The target is a Kazal-like domain-containing protein from Linum.

Target sequence: MALGISLWVLHSKVEAGDICKGISKPDPESCPIYCLITDPVCGADGYTYWCGCVEAMCAETQVVRSGQC

Starting antibody Fv, numbered sequentially along each chain: VH: EVQLLESGGGLVQPGGSLRLSCAASGFTSDDNYSMWVRQAPGKGLEWVSSISYDGSSIFYADTVKGRFTISRDNSKNTLYLQMNSLRAEDTAVYYCARDDNVGNELEAYWGQGTLVTVSS VL: QSALTQPASVSGSPGQSITISCTGTSSGVGRLNFVSWYQQHPGKAPKLMIYDVSKRPSGVSNRFSGSKSGNTASLTISGLQAEDEADYYCSSSTSDTPAVFGTGTKVTVL

None of these binders has been made or assayed, so all structures and outcomes are predictions.

The mutant carrying heavy-chain D99F + N101W is predicted to be a far worse binder than the starting design. In CDR-H3, D99 and N101 hydrogen-bond to the target backbone at L36 and Y34, respectively. The aromatic pair yields no reliable pose, perhaps because bulky rings cannot reproduce those bonds.

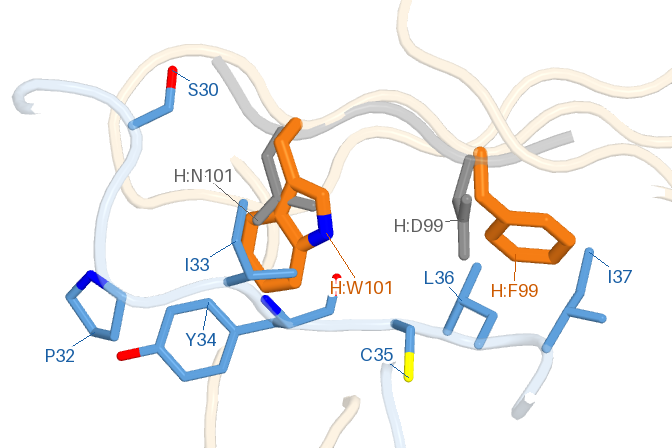
Heavy-chain D99F + N101W laid onto the earlier pose near target I33, Y34 and L36, with old side chains gray, new ones orange and target residues blue. In every panel, a dashed line is a polar contact in that particular model; the description keeps to bonds found in a majority of the models.

The predicted outcome of heavy-chain D99Q + E107S for target engagement is an improvement. Q99 keeps the bond to the backbone of target L36, adds one to that of I37 and lies against C35. Its longer, neutral amide plausibly suits this backbone, although a contribution from position 107, which makes no stable contact either way, cannot be excluded. This mutant becomes the current lead.

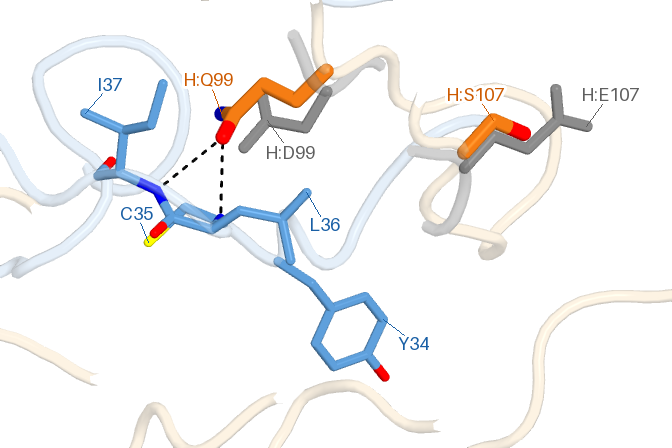
Heavy-chain D99Q + E107S with target C35, L36 and I37.

With light-chain F34R + K55Q, modelled binding is greatly weakened relative to the current lead. F34 rests against target C35, T38 and W50, whereas R34 meets C51 and forms a salt bridge with E55. Q55 still reaches target Y34, but contacts elsewhere with target I33 and W50 disappear. The new charge pair seems a poor exchange for aromatic packing.

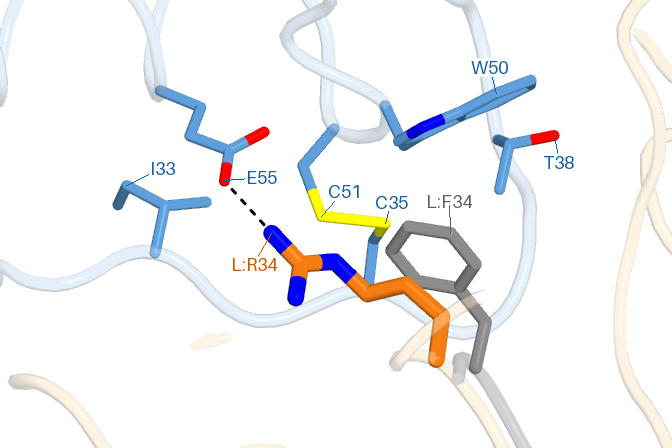
Light-chain F34R with target C35, T38, W50, C51 and E55.

If the binder is given heavy-chain Y33T + light-chain S36F, it is expected to bind far worse. Heavy-chain Y33 lies against target I37 and hydrogen-bonds to D39, while light-chain S36 only grazes target L36. The mutant cannot be placed reliably, so either the missing ring or crowding by the added one could be responsible.

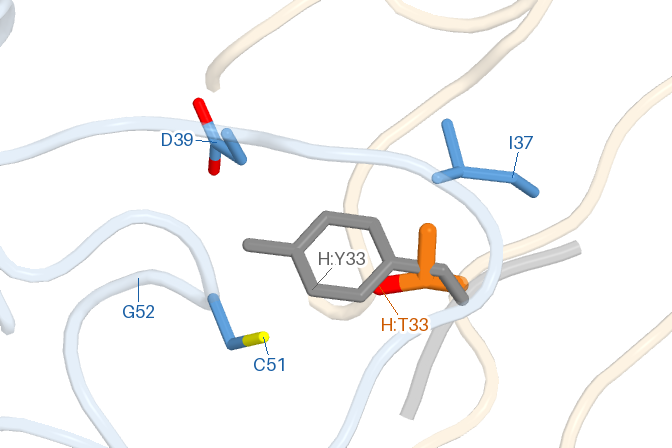
Heavy-chain Y33T with target I37 and D39.

Heavy-chain S57K + G103D is predicted to make a worse binder. In CDR-H2, K57 exchanges serine's hydrogen bond to target D39 for a salt bridge, while D103 loses glycine's faint contact with target E29 and S30. Repulsion from E29 or reduced loop flexibility may outweigh the salt bridge.

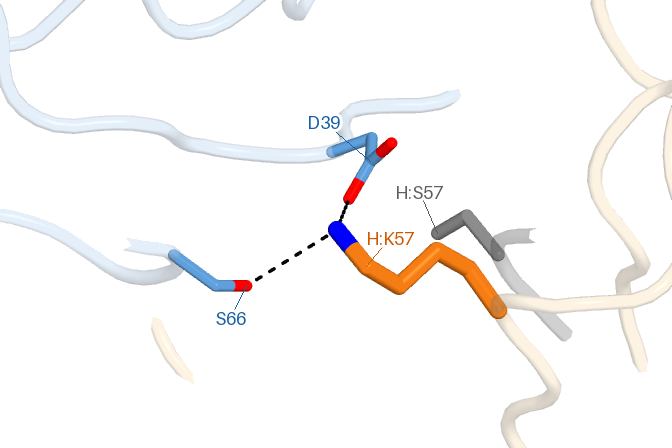
Heavy-chain S57K with target D39 and S66.

The computed effect of heavy-chain N104F on engagement is a loss. N104 brushes target E29, S30, C31 and Y34, and F104 brushes only E29 and Y34. The ring apparently finds little to bury itself against at this largely polar edge.

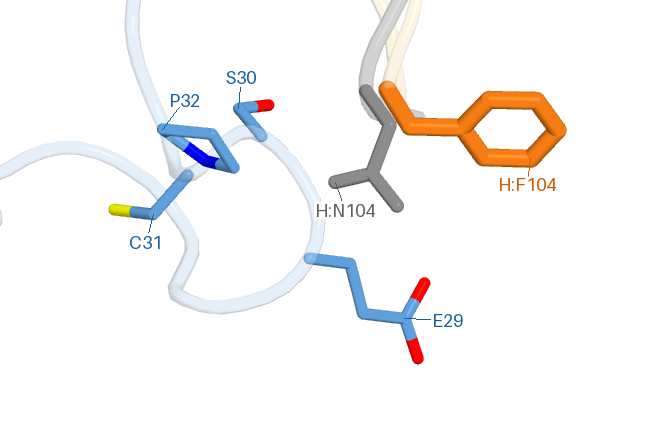
Heavy-chain N104F with target E29, S30 and C31.

For heavy-chain V102P + G103D, predicted binding is weaker than that of the current lead. Both positions lose their marginal contact with target S30, and D103 remains beside target E29. Like charges or a stiffer loop could explain this, but G103D is again paired with another replacement.

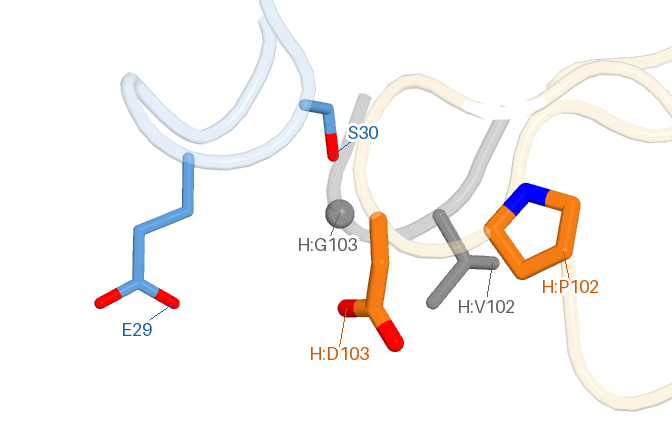
Heavy-chain V102P + G103D with target E29 and S30.

Given heavy-chain L106Y, the binder is expected to bind much less well. L106 sits against target Y34, C35 and L36, and tyrosine leaves no dependable pose. This single replacement suggests a snug hydrophobic site with no room for a larger ring.

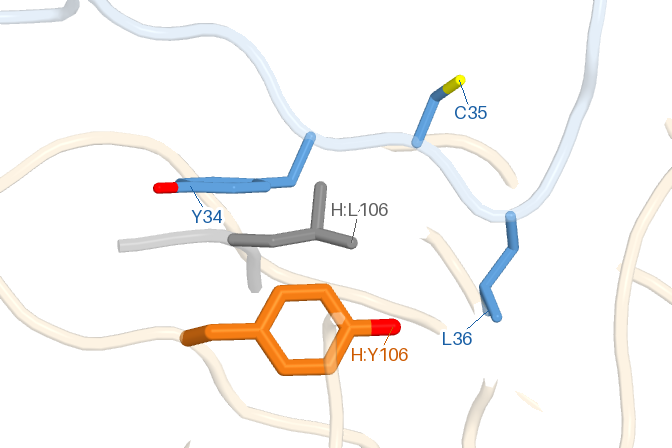
Heavy-chain L106Y with target Y34, C35 and L36.

Heavy-chain Y33K is predicted to be a roughly neutral change. K33 gives up tyrosine's bond to target D39, but retains contact with I37 and hydrogen-bonds to the backbone of C51. Its long aliphatic stem and polar tip may compensate for the ring and hydroxyl. The current lead keeps Y33.

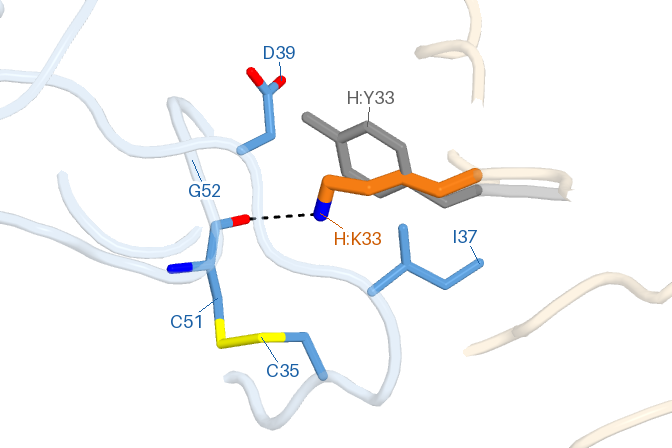
Heavy-chain Y33K with target I37, D39 and C51.

The modelled outcome of heavy-chain Q99D + N104Y is a loss in engagement. Restoring aspartate removes the contact with target C35 and the bond to the I37 backbone, while Y104 settles against target E29. This fits a preference for Q99, although the ring at 104 may also cost something, as phenylalanine does there.

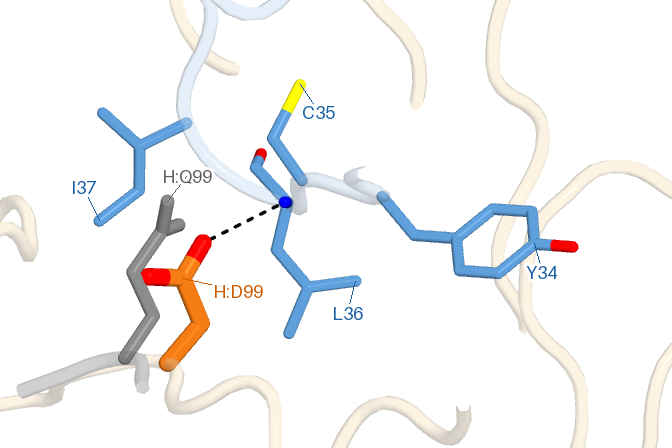
Heavy-chain Q99D with target C35, L36 and I37.

With heavy-chain D54N + light-chain R31D, predicted binding improves relative to the current lead. Heavy-chain N54 stays against target I23 and gains hydrogen bonds to the backbone of I19 and K21, plausibly because an amide can donate where a carboxylate cannot. Light-chain D31 loses arginine's contact with target W50, which light-chain S95 now meets. Heavy-chain S56 and G103 also gain bonds to target I19 and S30, respectively. Neither replacement can be credited alone, and both are carried forward.

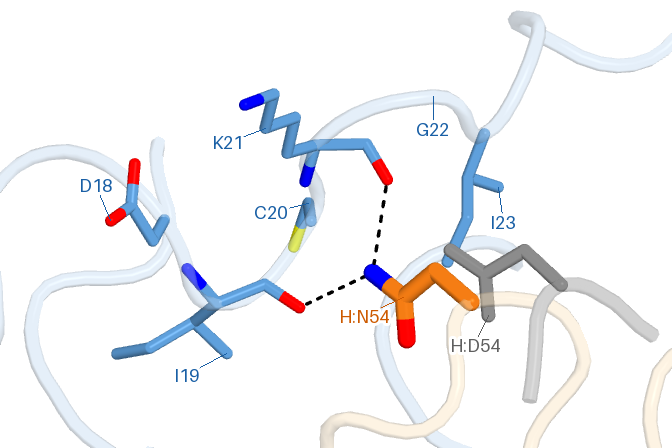
Heavy-chain D54N with target I19, K21 and I23.

If the binder receives heavy-chain A108F, it is expected to bind far more weakly. A108 only skims target L36, whereas F108 presses against L36 and I37. However, backbone bonds from heavy-chain N104 to target E29 and from light-chain P98 to target T38 vanish, as does the contact of light-chain D52 with target Y34. The added bulk seems to displace the target.

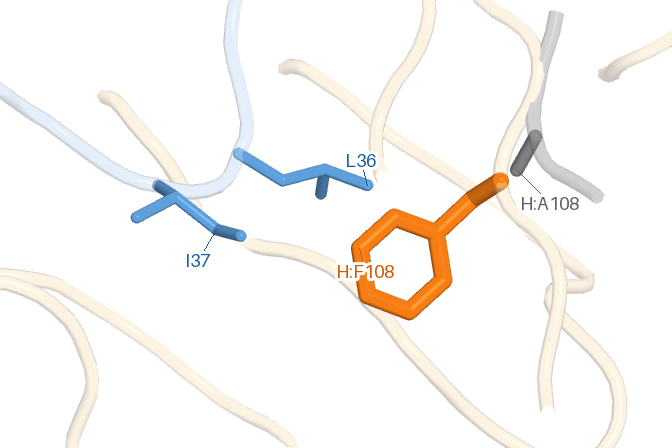
Heavy-chain A108F with target L36 and I37.

Light-chain A99V is predicted to give a better binder. Alanine at this CDR-L3 position makes no lasting contact, but valine reaches target I37, and neighbouring light-chain P98 gains packing and a hydrogen bond with target T38. This modest hydrophobic addition apparently outweighs the loss of bonds to target E29 and S30 and of a contact with W50. V99 joins the current lead.

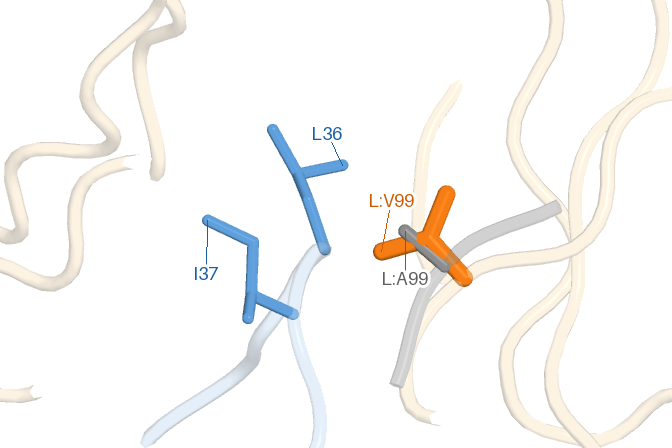
Light-chain A99V with target L36 and I37.

The predicted result of heavy-chain Y33N + S57K is a large loss in engagement. N33 still meets target I37 but no longer D39, while K57 forms a salt bridge with D39 and a hydrogen bond to target S66. Heavy-chain N54 loses its bond to target I19, and light-chain S93 its contact with target T38, suggesting a wider disturbance that the new bonds cannot repay.

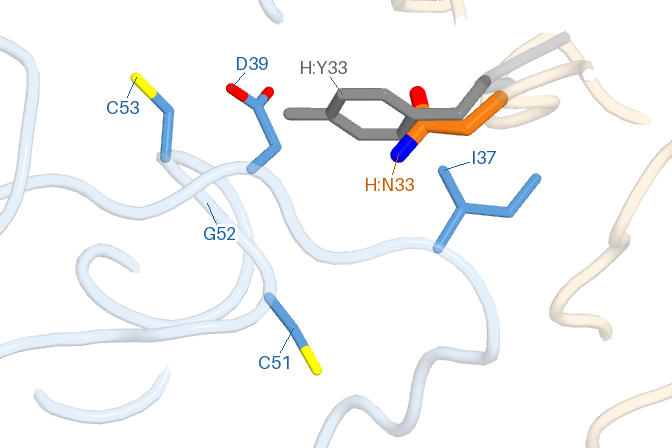
Heavy-chain Y33N with target I37 and D39.

For light-chain Y51N + P98Y, computed binding is weakened relative to the current lead. Framework Y51 lies against target Y34, which the smaller asparagine hardly reaches. Y98 loses proline's packing and backbone hydrogen bonds with target T38, perhaps because proline holds the loop in shape. Either loss could account for the result.

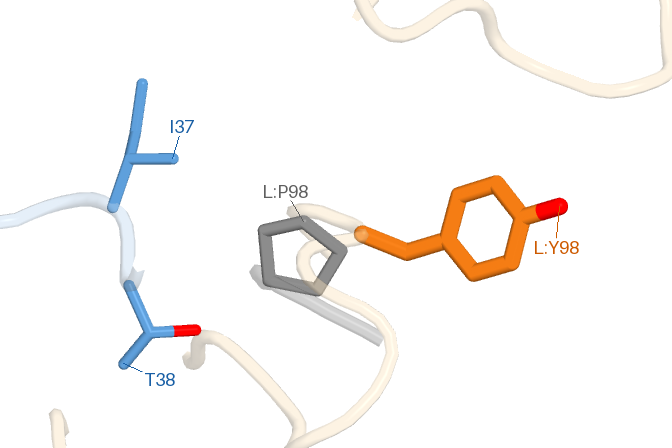
Light-chain P98Y with target I37 and T38.

Given heavy-chain F59W + L106R, the binder is expected to bind far worse. Position 59 stays at the fringe of target T38 and D39. R106 trades leucine's packing for hydrogen bonds to the target backbone at S30 and P32, and heavy-chain N101 loses its hold on target I33 and Y34. As with L106Y, losing leucine's fit is the likely cause.

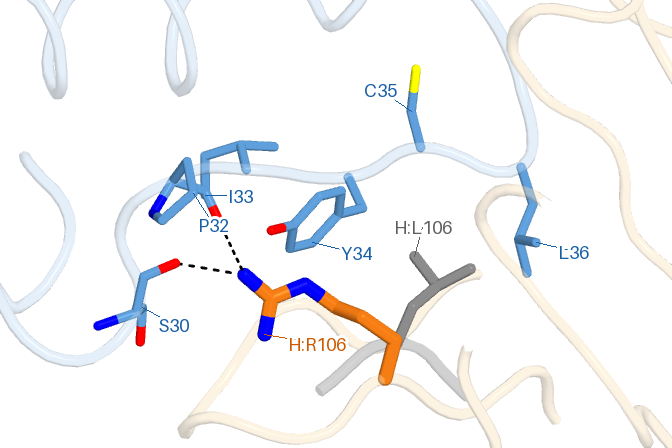
Heavy-chain L106R with target S30, P32, Y34 and L36.

The best design overall combines heavy-chain D54N + D99Q + E107S with light-chain R31D + A99V. It is predicted to bind far better than the start, with moderate confidence in the modelled interface.

Final sequence: VH: EVQLLESGGGLVQPGGSLRLSCAASGFTSDDNYSMWVRQAPGKGLEWVSSISYNGSSIFYADTVKGRFTISRDNSKNTLYLQMNSLRAEDTAVYYCARQDNVGNELSAYWGQGTLVTVSS VL: QSALTQPASVSGSPGQSITISCTGTSSGVGDLNFVSWYQQHPGKAPKLMIYDVSKRPSGVSNRFSGSKSGNTASLTISGLQAEDEADYYCSSSTSDTPVVFGTGTKVTVL

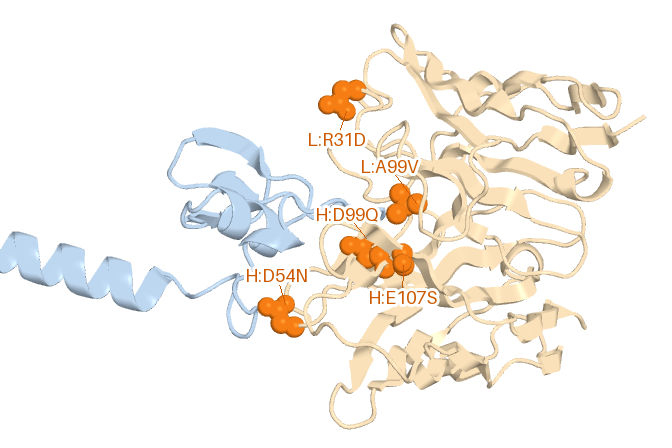
The whole final complex, with the target pale blue, the binder pale orange and side chains that differ from the start as orange spheres.

The predictions favor a binder that grips target I33 to D39 through backbone hydrogen bonds and closely fitted packing. Amides at heavy-chain Q99 and N101 and the backbone of light-chain P98 supply the bonds, and heavy-chain N54 adds a second hold at target I19 and K21. Moderately sized aliphatic side chains, heavy-chain L106 and light-chain V99, suit target Y34 to I37, flanked by the rings of light-chain F34 and Y51. Heavy-chain position 33 appears to need a long side chain with a polar tip, with heavy-chain S57 hydrogen-bonding to target D39.

The predictions disfavor aromatic replacements at heavy-chain 104, 106 and 108 and, less certainly, aspartate at heavy-chain 103. They also suggest that a new salt bridge or extra packing is not worth having when it unseats the contacts along the central stretch of the target.